The target was a DUF4333 domain-containing protein from an unclassified Pseudonocardia, and the sequence used may represent just one domain of it.

Target sequence: MVWPGWAVTVTLDQEALQAGVRTVLIEDYQLTVTAAVQCPAGVAVLPGQRFACLTAIDGEAAEVTGVVLTVDGRYQVDWA

The starting design was a helical minibinder of 88 residues: SSSSEALEEAMKELLAGKEEFIKEAEKENPEKAEEIKKIAEEGVKTGDKKKAFLALKKAHELGNKELTKKGAEFVKAFLKVRRKAKEA

Predicted complex (target, then binder):
């Protein structure tokens, strides 16, 4: 007799996400980030999962959105 | 006043930065540059910072680092105008 497996929700590491988003803004977009990037905890590692982070660019509050791309936790900034 | 003069100067820098950004986009991809231009111009007209960031995103998608740099300079100039407008 086989018991059903237990579902485990895999989520992005919040601190790694915040650091990664900051790096994308600085290195890819060449922007000046002037506040800590604050992303939500518990972002599910599901392709298409969207999330929003808060930061500041040149002293102006900014919301940065992103989308999870892969089941292994790759994502991209989707500024919409 | 000196606050009003700072705002006028920041606006001149923004308009020049917008023109340079659009010119660089046109060299990279004329069809996409038209989209970028419309977004950037609407952002400047309305003061909508989300439009400025969207224009940068669209330019970044083209994969040219010089164009992305011009877009970032446009966003920087845009945000400077917003700061000067708050001070005025």
């Amino acid at each position: 007799m086989v018991w059903p497996g237990w579902a485990v929700t895999v989520t992005l590491d919040q601190e790694a996400l915040q650091a990664g988003v900051r790096t994308v803004l600085i290195e890819d977009y060449q922007l000046t980030v002037t506040a800590a990037v604050q992303c939500p905890a518990g972002v599910a590692v599901l392709p298409g999962q969207r999330f929003a982070c808060l930061t500041a660019i040149d002293g102006e509050a900014a919301e940065v959105t992103g989308v999870v791309l892969t089941v292994d936790g790759r994502y991209q900034v989707d500024w919409a | 006043s000196s606050s009003s003069e700072a705002l006028e100067e920041a606006m001149k820098e923004l308009l020049a930065g917008k023109e340079e950004f659009i010119k660089e986009a046109e060299k990279e991809n004329p069809e996409k540059a038209e989209e970028i231009k419309k977004i950037a111009e609407e952002g400047v007209k309305t003061g909508d910072k989300k439009k400025a960031f969207l224009a940068l995103k669209k330019a970044h998608e083209l994969g040219n680092k010089e164009l992305t740099k011009k877009g970032a300079e446009f966003v920087k100039a845009f945000l400077k105008v917003r700061r000067k407008a708050k001070e005025a």

The site on the target combined the hydrophobic side chains of Y29, L31, I57, A62 and W79 with the acidic D28, D58, E60 and D78. The binder met it with helices 3 and 4. Helix 3 reached across target Y29, A62 and W79, while helix 4 ran from the loop carrying target Q30 and L31 to D58 and E60. Every structure and outcome described here was computed, and none was measured.

## Trial 1: F53K/R82Y/K86Y

The combination F53K/R82Y/K86Y was predicted to be strongly deleterious. In the starting design, binder F53 on helix 3 lay against target I57, A62 and W79, while R82 and K86 on helix 4 formed salt bridges with target E60. The variant could not be placed reliably on the target, so its contacts are unknown. Putting a charge into a hydrophobic patch and removing the salt bridges could both have been costly, but their effects cannot be separated. The starting sequence remained the working design.

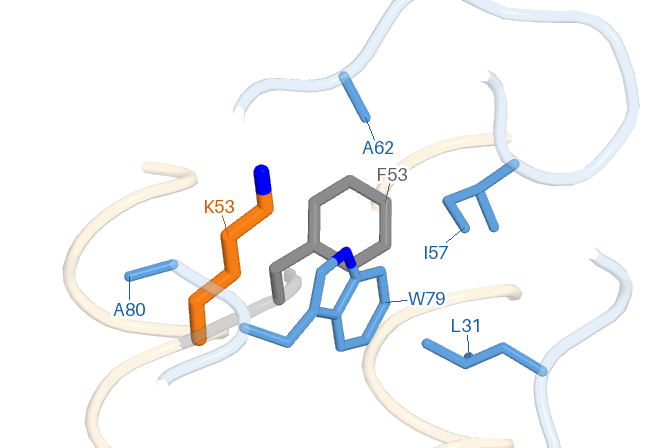
F53K beside target L31, I57, A62, W79 and A80, with the old side chain in gray, the new one in orange and the target residues in blue. Throughout, dashed lines are the polar contacts of just the one model drawn; the discussion ignores those that don't recur across predictions.

## Trial 2: R83K

R83K was predicted to be neutral and was not adopted. The arginine, on helix 4, had donated a hydrogen bond to the backbone of target D58, whereas the lysine found no lasting partner. That bond apparently contributed little.

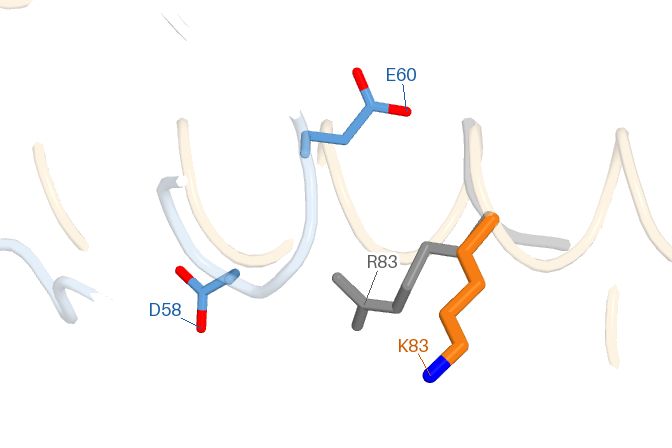
R83K with target D58 and E60.

## Trial 3: F53W

For F53W, the prediction was strongly deleterious, and the phenylalanine stayed. Its ring had fitted against target I57, A62 and W79, but with tryptophan no dependable binding arrangement emerged. Since tryptophan is also aromatic and largely nonpolar, this patch probably selects for size and shape as well as hydrophobicity.

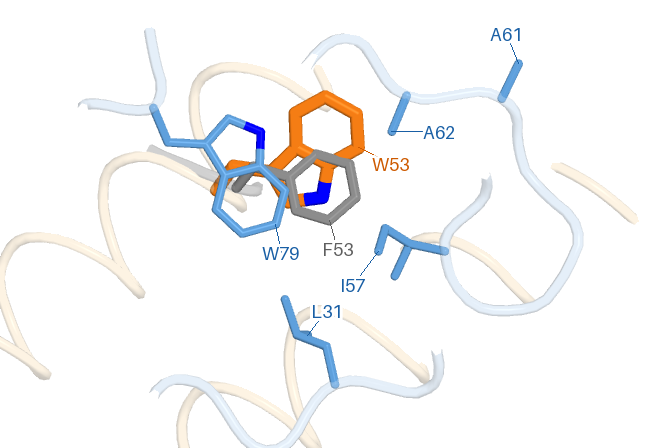
F53W among target L31, I57, A61, A62 and W79.

## Trial 4: K76H

K76H was predicted to be beneficial. The lysine on helix 4 had formed a salt bridge with target D58. Histidine instead nestled against target L31, T32 and D58 and made a hydrogen bond to the T32 backbone. A compact ring that both packs and makes a directional bond may be worth more here than a flexible charge pair. The change entered the working design.

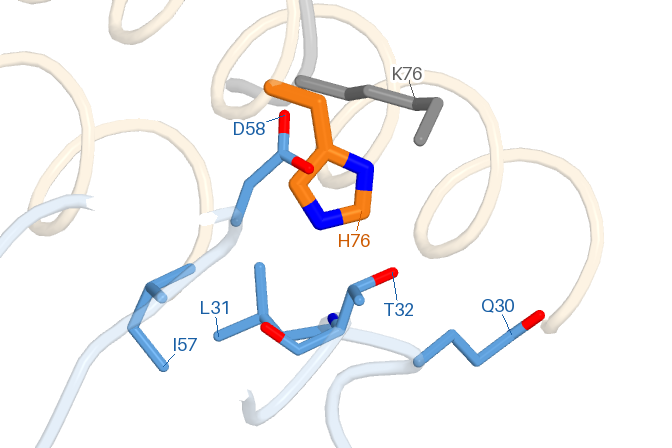
K76H with target Q30, L31, T32, I57 and D58.

## Trial 5: K86R

The change K86R came out neutral in the prediction. Both side chains made a salt bridge from the end of helix 4 to target E60, suggesting that either positive group serves about equally well. The working design kept its lysine.

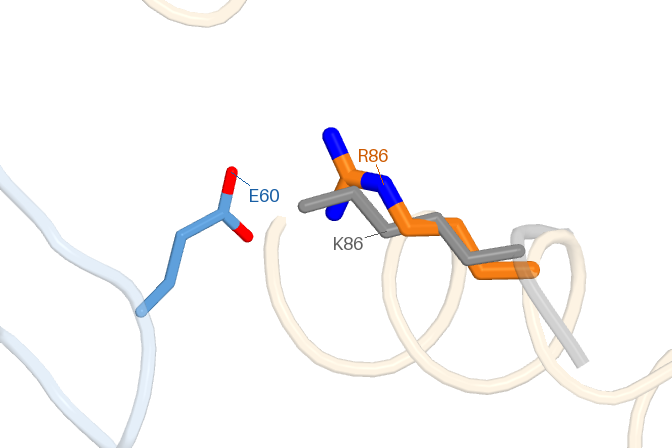
K86R next to target E60.

## Trial 6: A72V

A72V was predicted to be strongly deleterious and was set aside. The alanine on helix 4 had rested against target Q30, and the valine variant yielded no trustworthy model of the complex. The helix probably passes too close to this target loop to accommodate a branched side chain, although valine's lower preference for helices could also matter.

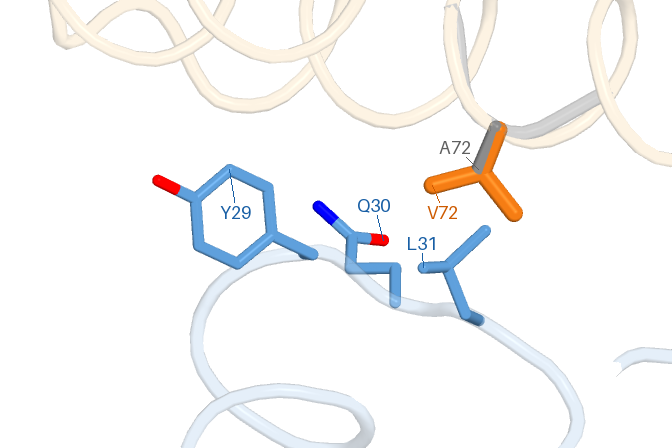
A72V, overlaid on the earlier design's pose, with target Y29, Q30 and L31.

## Trial 7: L79K

With L79K, the predicted effect was strongly deleterious, so leucine was retained. From helix 4 it had packed against target I57 and E60; with lysine, the binder's position became uncertain. A positive charge might seem a natural partner for E60, but the result suggests that nonpolar cover for I57 mattered more.

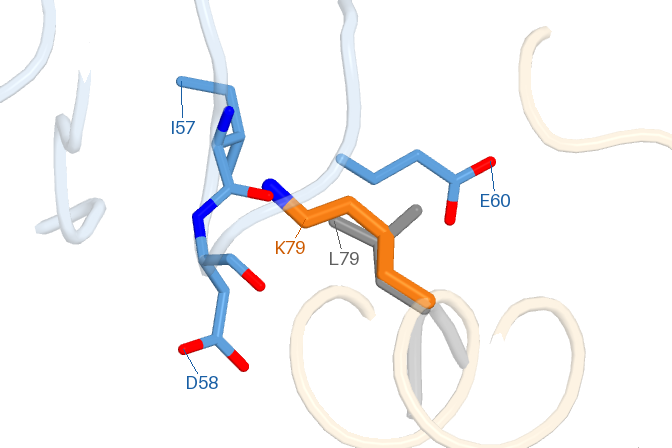
L79K, superimposed on the earlier design's pose, with target I57, D58 and E60.

## Trial 8: L54I

L54I was predicted to be beneficial and joined K76H in the working design. Leucine at this helix 3 position had made no persistent contact with the target, whereas isoleucine reached target W79. Nearby, binder K50 came to rest against target A80, and binder K57 lost its salt bridge with target D78. Moving the side chain's branch point seems to have improved packing around the tryptophan enough to outweigh that loss.

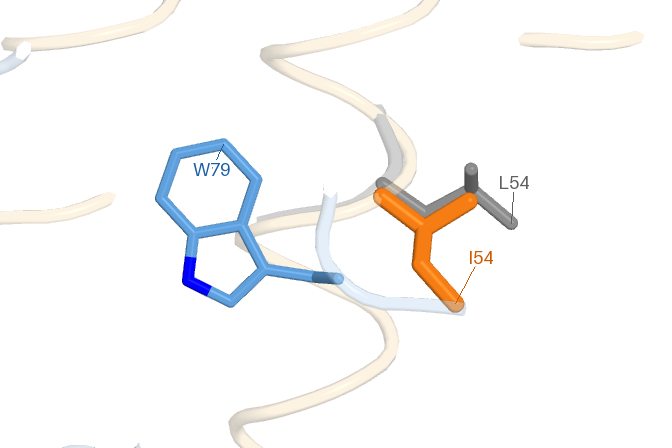
L54I beside target W79.

## Trial 9: K49Q/K51G/R83K

Together, K49Q/K51G/R83K were predicted to be beneficial, and all three were carried forward. Binder Q49 kept the hydrogen bond that lysine had made to the backbone of target A61, but gave up the salt bridge with E60. Position 51 had no stable target contact before or after. Binder R83, which by now made both a backbone hydrogen bond and a salt bridge with target D58, became a lysine that only grazed E60. Binder R82 also lost its salt bridge with E60.

These losses do not explain the improvement, and no single change can take the credit. They do suggest that E60 did not need all its positive partners.

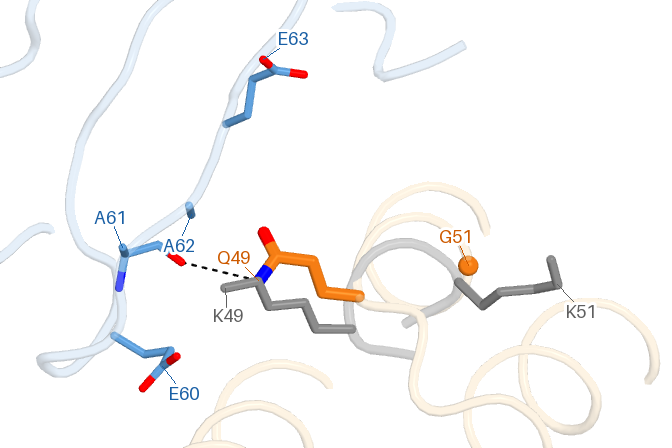
K49Q and K51G with target E60, A61, A62 and E63.

## Trial 10: K69D

The prediction for K69D was deleterious, leaving the working design as it was. Lysine and aspartate alike only brushed target Q30. Elsewhere on helix 4, however, the backbone of K65 lost its hydrogen bond to Q30, and H76 lost its packing against target T32. A negative charge near an already acidic site may have nudged the helix away from this loop.

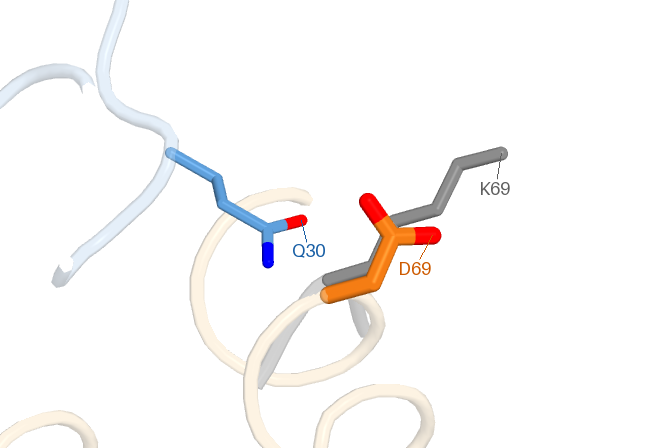
K69D near target Q30.

## Trial 11: F53M/R82L/K83Q

F53M/R82L/K83Q was predicted to be strongly deleterious and was dropped. In the working design, binder F53 touched target L31 as well as I57, A62 and W79, while R82 and K83 made only glancing contact with target E60. The variant had no reliable placement. Replacing a rigid ring with flexible methionine is a plausible cause, but the other two changes may have contributed.

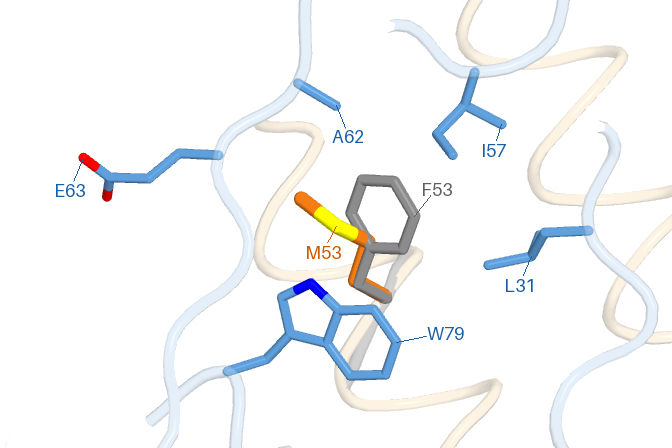
F53M, overlaid on the earlier design's pose, with target L31, I57, A62, E63 and W79.

## Trial 12: S4E/M11K/E61D

The set S4E/M11K/E61D was predicted to be beneficial and became part of the working design. Binder positions 4 and 11 lie on helix 1 and position 61 on helix 3, and none held a steady contact with the target in either version. At the interface, binder H60 lost a hydrogen bond to the backbone of target D28. The contacts therefore do not account for the gain; an effect on the binder's own fold is possible.

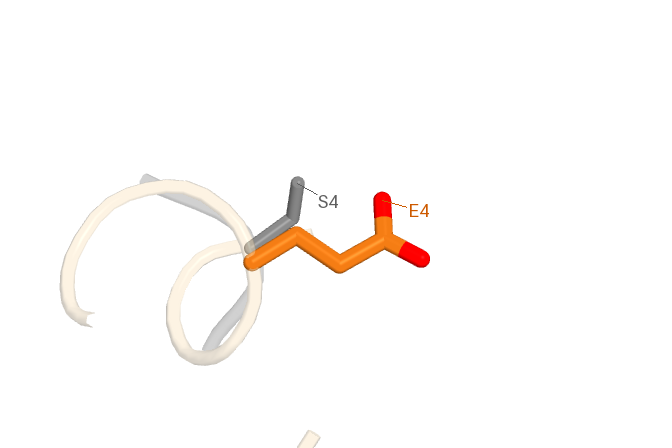
S4E, with no target residue near enough to be drawn.

## Trial 13: K69H

K69H had a neutral predicted effect and was not kept. Histidine formed a hydrogen bond with target Q30, which lysine had scarcely reached. Such a bond may gain little when both partners could otherwise bond to water. Taken with K69D, the result suggests that this position tolerated losing its positive charge better than gaining a negative one.

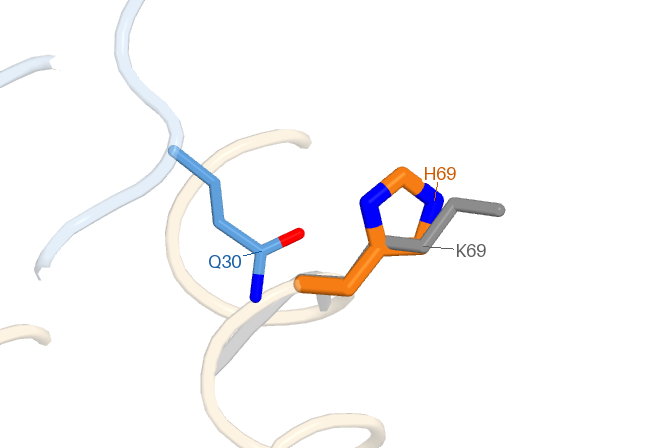
K69H beside target Q30.

## Trial 14: F53L/T68E/R82L

For F53L/T68E/R82L, the predicted outcome was strongly deleterious, and the working design stood. Binder L53 kept contact with target W79 but no longer reached L31, I57 or A62. Binder T68 had packed against target Y29, whereas glutamate only skimmed D28 and Q30. Position 82 stayed at the fringe of target E60.

The rest of the interface shifted too. Binder H60 regained its bond to the target D28 backbone, while binder H76 hydrogen-bonded to target D58 and binder L79 packed against it. Meanwhile, H76 lost its packing with target L31 and its bond to the T32 backbone, and binder K65 lost its backbone bond to target Q30. An underfilled hydrophobic patch and a new carboxylate near D28 could each have played a part.

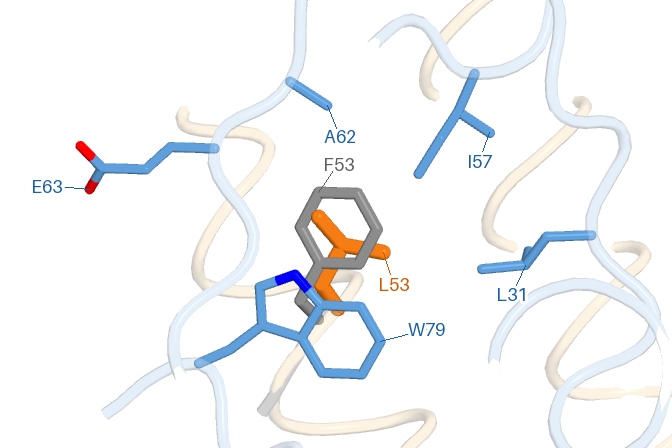
F53L among target L31, I57, A62, E63 and W79.

## Trial 15: F53I/I54Y/A72V

F53I/I54Y/A72V was predicted to be strongly deleterious and was discarded. It replaced the binder's ring against target L31, I57, A62 and W79, its isoleucine against W79 and A80, and its alanine against Q30. No convincing arrangement of the complex resulted. A72V had been very costly alone and might have sufficed here, so little can be concluded about the other two changes.

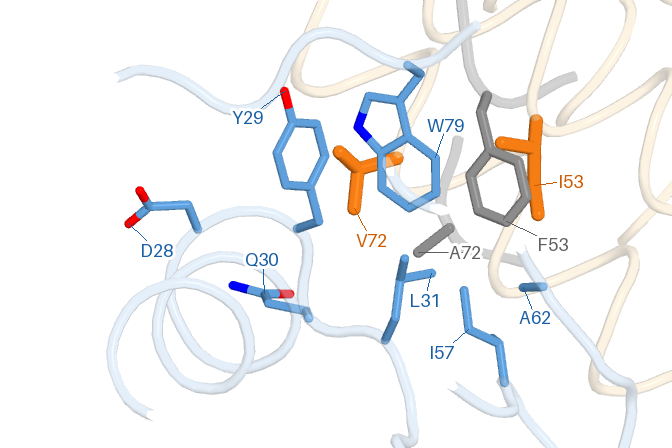
F53I and A72V with target D28, Y29, Q30, L31, I57, A62 and W79.

## Trial 16: K83Y

K83Y was predicted to be deleterious, and lysine remained. The lysine had only lightly touched target E60, while the tyrosine variant made a hydrogen bond to it through the binder's backbone. That contact does not explain the decline. Perhaps trading a positive charge for a bulky ring with nothing to pack against suited this acidic edge poorly.

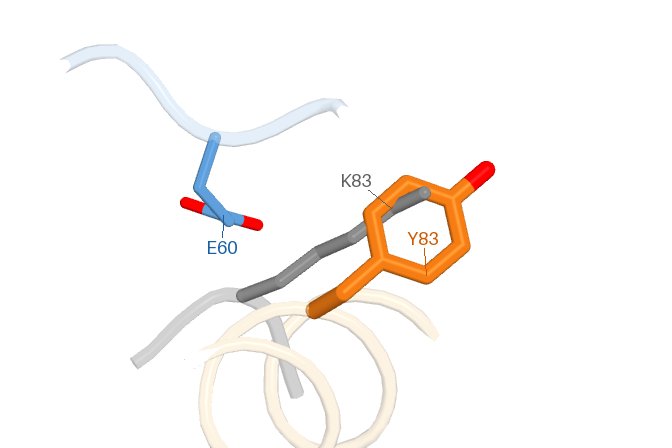
K83Y next to target E60.

## The final design

The best design overall was the one from trial 12, carrying S4E/M11K/K49Q/K51G/L54I/E61D/K76H/R83K. It was predicted to be far better than the start, and its interface was modelled with confidence.

Final sequence: SSSEEALEEAKKELLAGKEEFIKEAEKENPEKAEEIKKIAEEGVKTGDQKGAFIALKKAHDLGNKELTKKGAEFVHAFLKVRKKAKEA

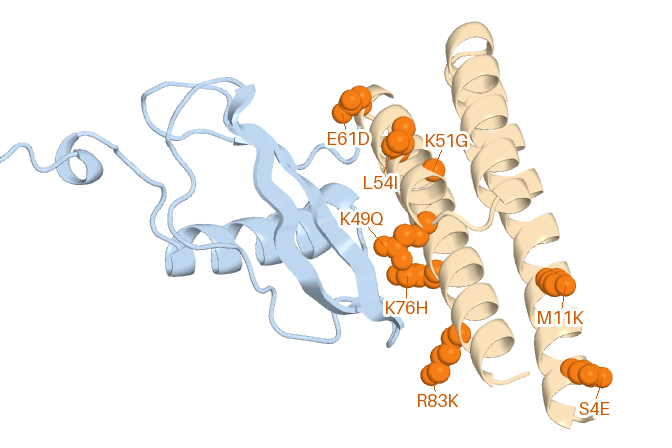
The final complex, with the target in pale blue, the binder in pale orange and the side chains that differ from the start as orange spheres.

## What the target wants

The predictions favored closely fitted nonpolar side chains on the binder: phenylalanine at 53 against target L31, I57, A62 and W79, a small alanine at 72 against Q30, leucine at 79 against I57, and isoleucine at 54 against W79 and A80. At 76, they preferred a histidine that packed against the target's L31 and T32 loop and bonded to its backbone. Binder L56, K57, H60, T68 and V75 completed the packing around target Y29 and L31, although none was changed alone.

Polar contacts appeared more negotiable. Binder Q49 bonded to the backbone of target A61 and E63, and either lysine or arginine at 86 paired with target E60, but several other salt bridges disappeared as the design improved. The predictions argued against tryptophan at 53, valine at 72, lysine at 79, aspartate at 69 and tyrosine at 83, and every combination that replaced F53 fared much worse. Above all, they favored preserving the snug hydrophobic fit over adding charged partners for the target's acidic residues.